Engineer: The target is a bacterial ABC transporter domain-containing protein, and the binder is a 77-residue minibinder.

Target sequence: MSLLEVRGLTVRDALTGALIVRDVHFCLEPGTCLGVVGESGSGKSLTCLALLGLAPPSLRVSGSVRFGGIDLLQAGRETVRGIRGKRIAMIVQQPMTAFDPLYSMGAQLLETLRATTSAFSEKESRGRIIEALEMMHIHNPLDMLKKYPYQLSGGMLQRCMIAVALLQRPDIIIADEPTTALDSMNQREVVAQFHWIRERFGTSLILVSHDLGVVRQLAQEVLVMKDGVGVEYGGAELFSAPRHPYTRYLVDTRASLSKAFERVMQCR

Starting binder: MNRWEEYREKYTELMRQIWEVLRELSEAGRDREKRKRLLKRLRELISELGRLLKEYEGYYSEWEYMVFERRYRRFMQ

Where is the site?

Analyst: It spans the target's stretch from Gln94 to Tyr103, a patch around Tyr150, and a region including Leu46 and Ser58. The binder faces it mainly with helices 1 and 3. All structures and effects on binding here are computed, not measured.

Engineer: Each round compares a swap with the parent, the best design so far. What does K34A do?

Analyst: The prediction is essentially unchanged. Binder position 34, in helix 2, makes no lasting target contact as lysine or alanine. A swap that only ties is dropped, so Lys34 stays.

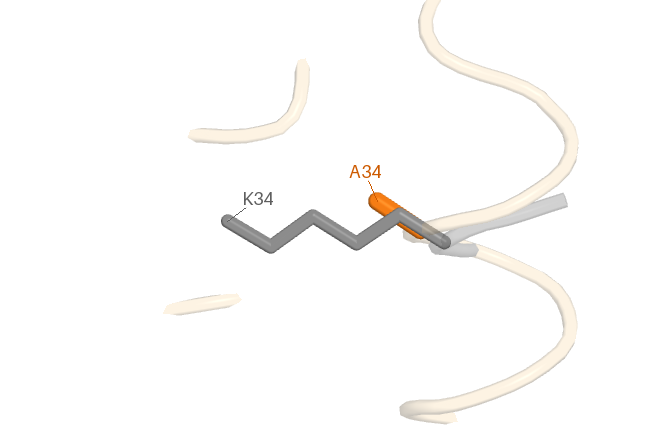
K34A, with the old side chain gray and the new one orange; target residues, blue in close-ups, are too distant to appear. Here and below, any dashes link polar atoms that lie close in one sampled model; the text follows the consensus of the predictions, so the two can differ.

Engineer: And R74K, in helix 3?

Analyst: It comes out level. Both positively charged side chains only graze the target's Leu102.

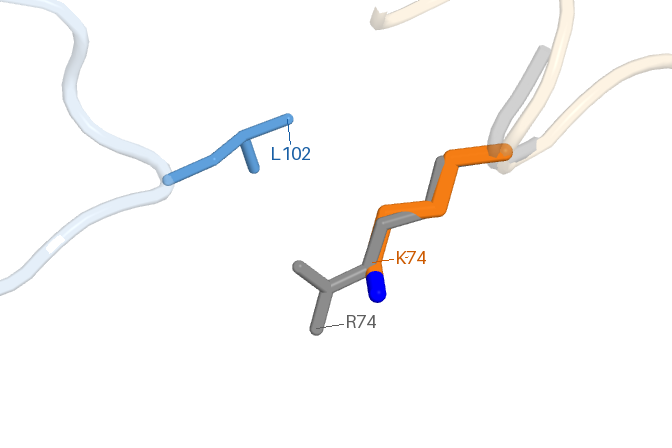
R74K beside the target's Leu102.

Engineer: What about N2F, in the opening loop?

Analyst: The modelled interface holds steady. Phenylalanine keeps asparagine's contact with target Ile20 and adds Ala18, while binder Arg3 reaches target Thr16. Binder Trp4 loses target Ser45, though, so gains and losses may cancel.

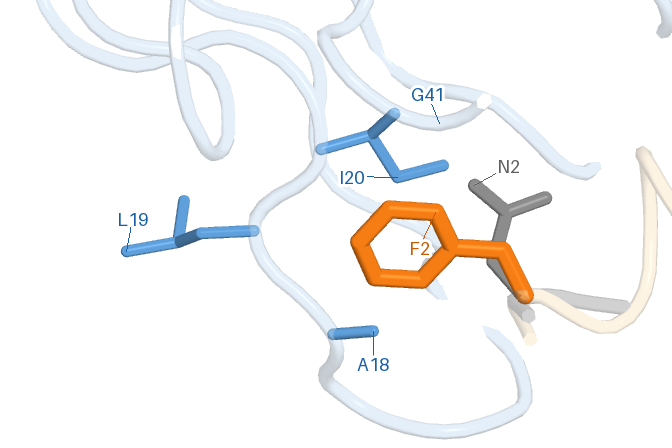
N2F with the target's Ala18, Leu19, Ile20 and Gly41.

Engineer: How does R8M fare in helix 1?

Analyst: It ties with the parent. Arginine rests against target Thr97, which methionine only brushes. Other contacts rearrange, including the loss of binder Arg70's salt bridge to target Asp100, without a net predicted effect.

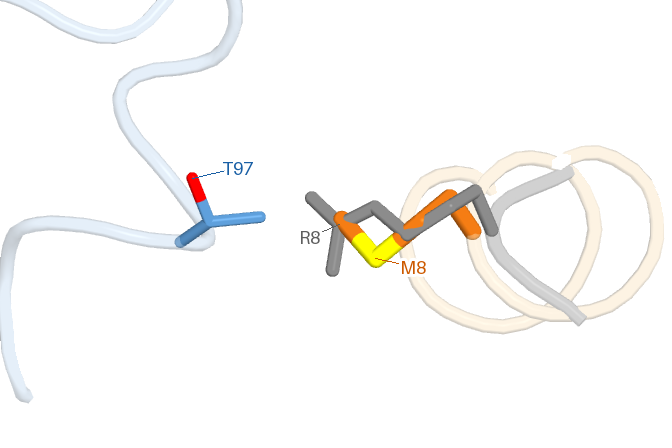
R8M beside the target's Thr97.

Engineer: Back at position 2, what does N2S give?

Analyst: No real change in the prediction. Serine still meets target Ile20, and binder Glu5 picks up target Gly41. Asparagine, phenylalanine and serine perform alike, suggesting that size matters little here.

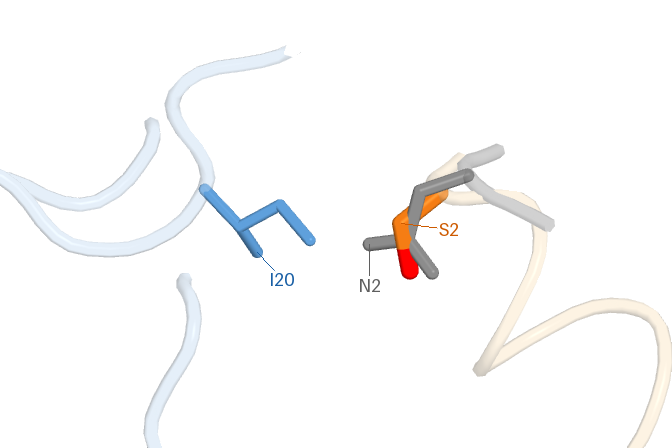
N2S beside the target's Ile20.

Engineer: And Y11F, in helix 1?

Analyst: It finishes even. Either ring lies against target Thr97, so the tyrosine hydroxyl appears dispensable.

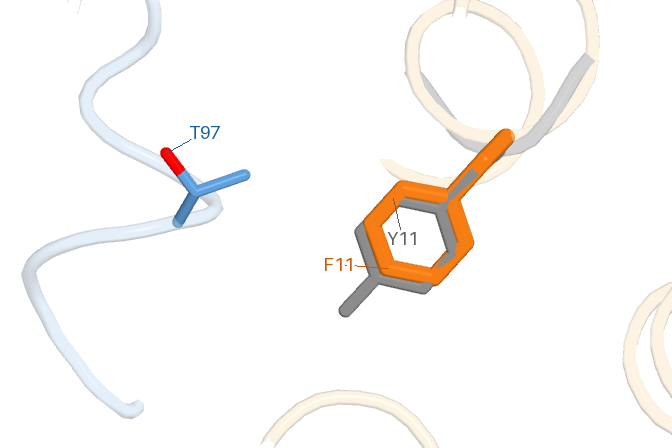
Y11F beside the target's Thr97.

Engineer: What happens with F75M, in helix 3?

Analyst: The modelled interface neither improves nor deteriorates. Phenylalanine touches target Leu102, while methionine has no stable partner. That particular contact probably contributes little.

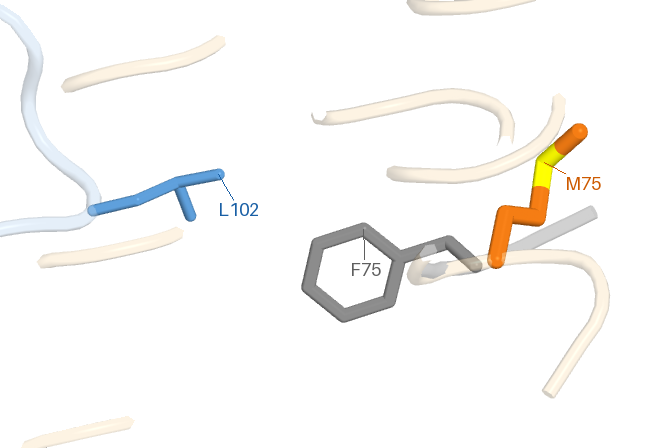
F75M with the target's Leu102.

Engineer: How about W19Y, in helix 1?

Analyst: The modelled interface improves, and this becomes the parent. Tryptophan sits among the target's Met96, Phe99, Pro101, Pro149, Tyr150 and Leu157, a largely hydrophobic pocket. Tyrosine gives up the packing with Phe99 and Leu157, keeps the rest, and hydrogen-bonds to the backbone of Met96 and Phe99.

Elsewhere, binder Val67 gains target Asp100 and binder Arg71 gains target Leu102, while binder Met15 loses target Met96. The smaller side chain may let the helices settle better. Its hydroxyl suits the exposed backbone, but this round cannot separate bonding from fit.

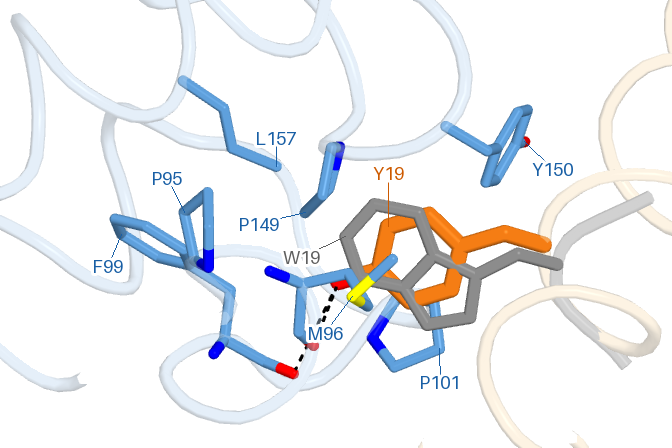
W19Y among target residues including Met96, Phe99, Pro101 and Tyr150.

Engineer: What does R70H do in helix 3?

Analyst: It draws level with the new parent. Arginine's salt bridge to target Asp100 gives way to a histidine hydrogen bond, with target Tyr103 still in contact and Leu102 added. Binder Tyr19 also loses its bond to target Phe99. A full positive charge seems unnecessary here.

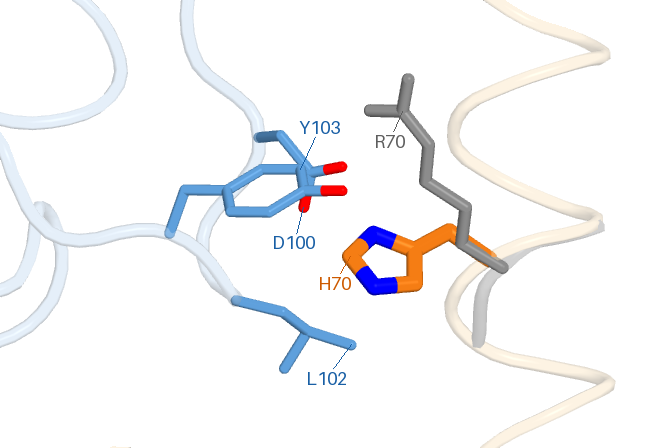
R70H with the target's Asp100, Leu102 and Tyr103.

Engineer: And next door, R71L?

Analyst: It comes out ahead in the prediction and is carried forward. In the parent, binder Arg71 leans on target Pro101 and Leu102, without the salt bridge to Asp100 that it has in the starting design. Leucine touches only Leu102. A plausible explanation is that a compact hydrocarbon suits this nonpolar surface better than an unpaired charge, which is costly to shield from water.

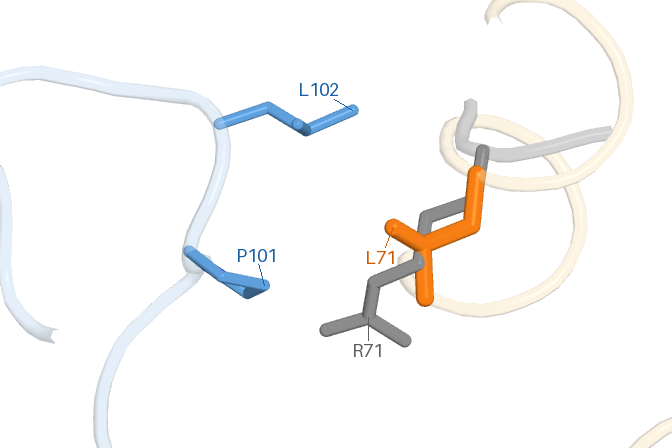
R71L with the target's Pro101 and Leu102.

Engineer: What comes of E5D, in helix 1?

Analyst: The prediction stays about the same. In this parent, glutamate hydrogen-bonds to the backbone of target Gly41, which the shorter aspartate hardly reaches. The bond appears to be worth little.

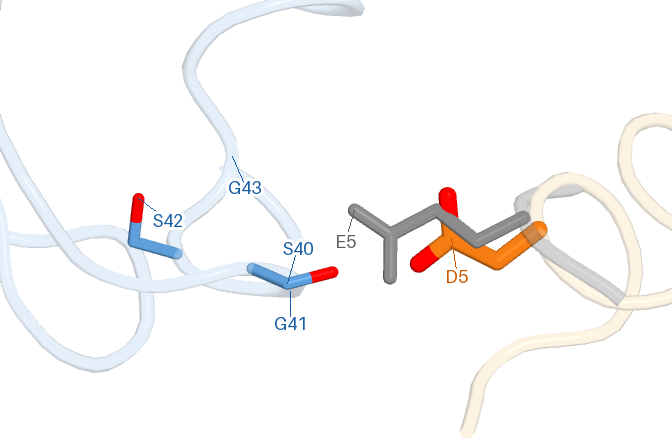
E5D beside the target's loop from Ser40 to Gly43.

Engineer: How does R74E compare?

Analyst: It matches the parent. Binder Arg74 now rests on target Leu102, and glutamate does likewise, so the sign of the charge seems unimportant. Binder Glu5 loses its bond to target Gly41 without evident cost.

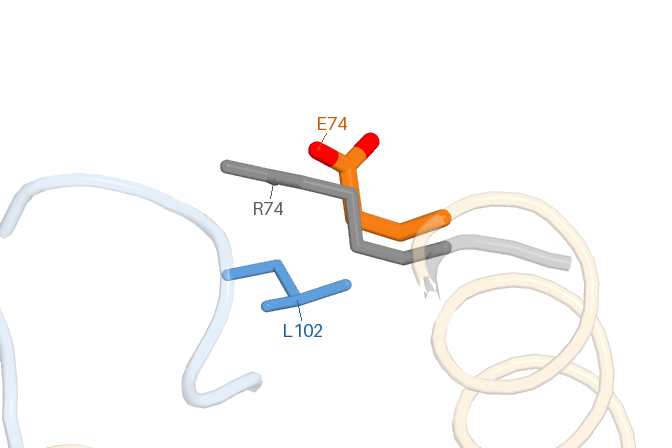
R74E beside the target's Leu102.

Engineer: And T12V, in helix 1?

Analyst: The modelled interface is no better or worse. Valine resembles threonine in shape and keeps the contact with target Gln94. Binder Arg8 and Trp63 gain hydrogen bonds to target Thr97, and the contacts don't explain why these bring no benefit.

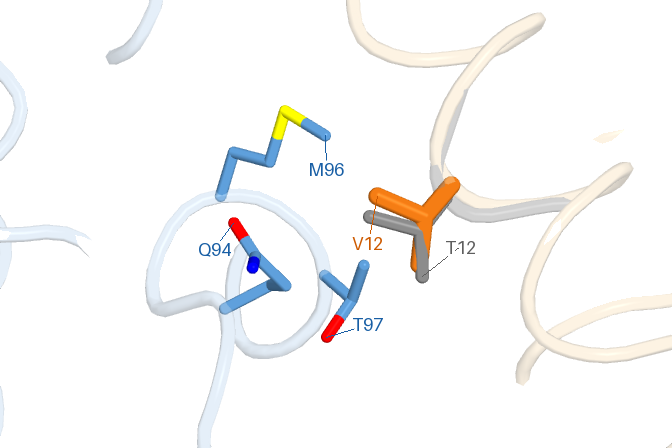
T12V with the target's Gln94, Met96 and Thr97.

Engineer: What about R74W?

Analyst: A tie in the prediction. Tryptophan meets target Leu102 as arginine does, and binder Trp63 gains a bond to the backbone of target Thr97. The larger ring finds no additional partner.

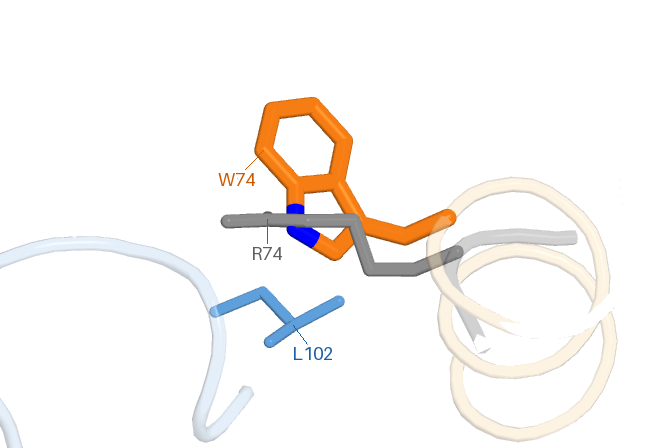
R74W beside the target's Leu102.

Engineer: What does E9H do in helix 1?

Analyst: It leaves the prediction level. Neither glutamate nor histidine engages the target consistently, and binder Glu5 again lets go of target Gly41.

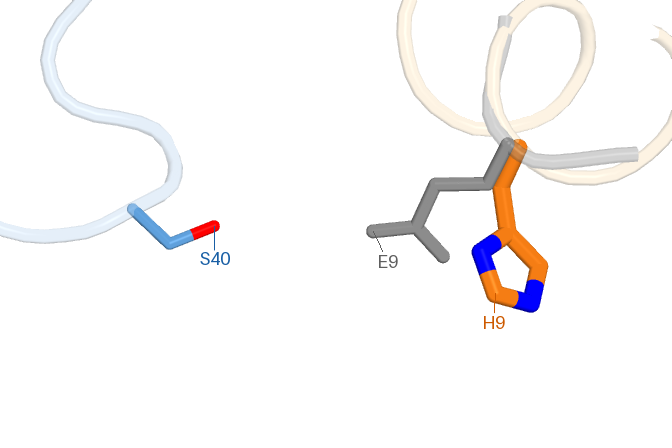
E9H with the target's Ser40.

Engineer: How does Y19M fare?

Analyst: It comes out even, so tyrosine stays. Methionine keeps the packing with target Met96, Pro101, Pro149 and Tyr150 but lacks the backbone hydrogen bonds. That suggests tyrosine's advantage over tryptophan owes more to size and fit than to its hydroxyl.

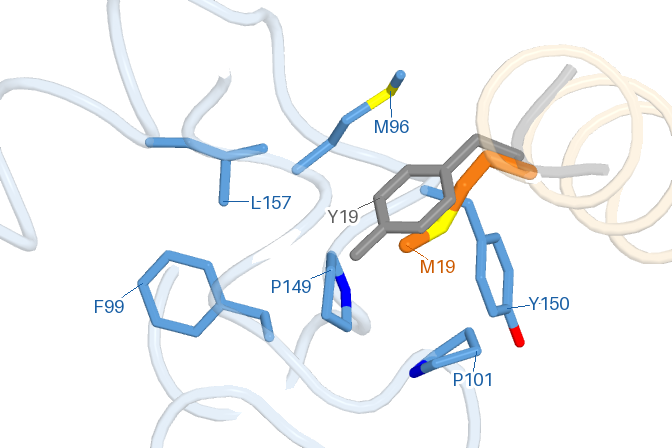
Y19M among target residues including Met96, Pro101, Pro149 and Tyr150.

Engineer: And R16I, in the same helix?

Analyst: The modelled interface holds where it is. Both side chains lie against target Met96, presumably through their hydrocarbon portions.

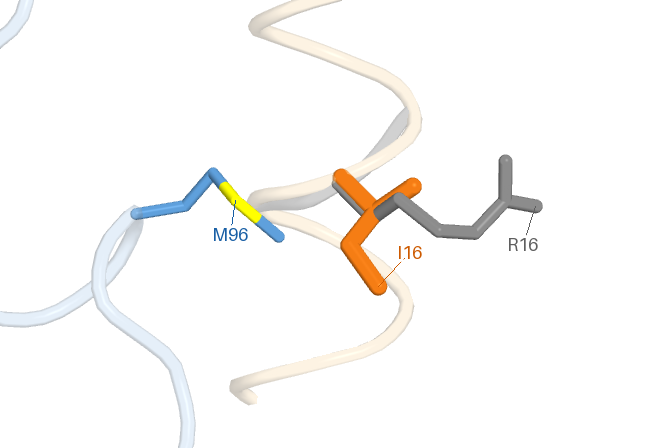
R16I beside the target's Met96.

Engineer: Which design is best overall?

Analyst: The one carrying W19Y and R71L. It comes out far ahead of the start in the prediction, and its interface is modelled with confidence.

Final binder: MNRWEEYREKYTELMRQIYEVLRELSEAGRDREKRKRLLKRLRELISELGRLLKEYEGYYSEWEYMVFERLYRRFMQ

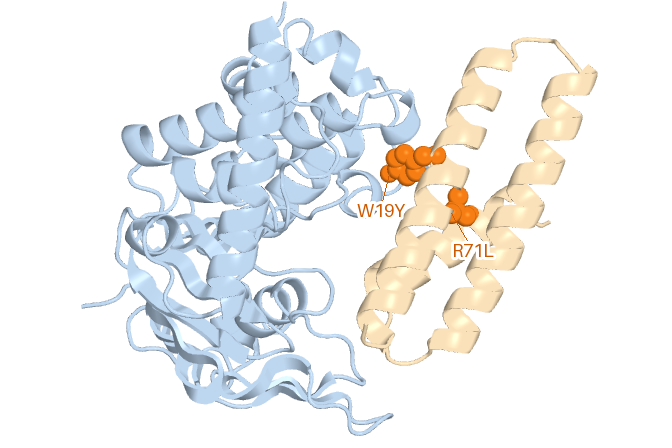
The final complex, with the target pale blue, the binder pale orange and the changed side chains as orange spheres.

Engineer: So what does this target want from a binder?

Analyst: The predictions favor a well-fitted side chain at binder position 19, in the pocket lined by target Met96, Pro101, Pro149 and Tyr150. Tyrosine beats tryptophan, and methionine does about as well as tyrosine. At binder position 71, they favor nonpolar leucine over arginine against target Leu102.

The modelled interface also rests on binder Trp4 against target Leu46 and Leu49, binder Gly58 and Tyr59 hydrogen-bonding to target Ser58 and Asp13 respectively, and binder Trp63 against target Phe99. No swap tests those positions, so their requirements are unknown. Binder position 70 can meet target Asp100 with either arginine or histidine.

The predictions argue against excess bulk at position 19 and, by inference, an unpaired charge at 71. They give little reason to chase extra contacts at binder position 2, or a different charge or size at 74.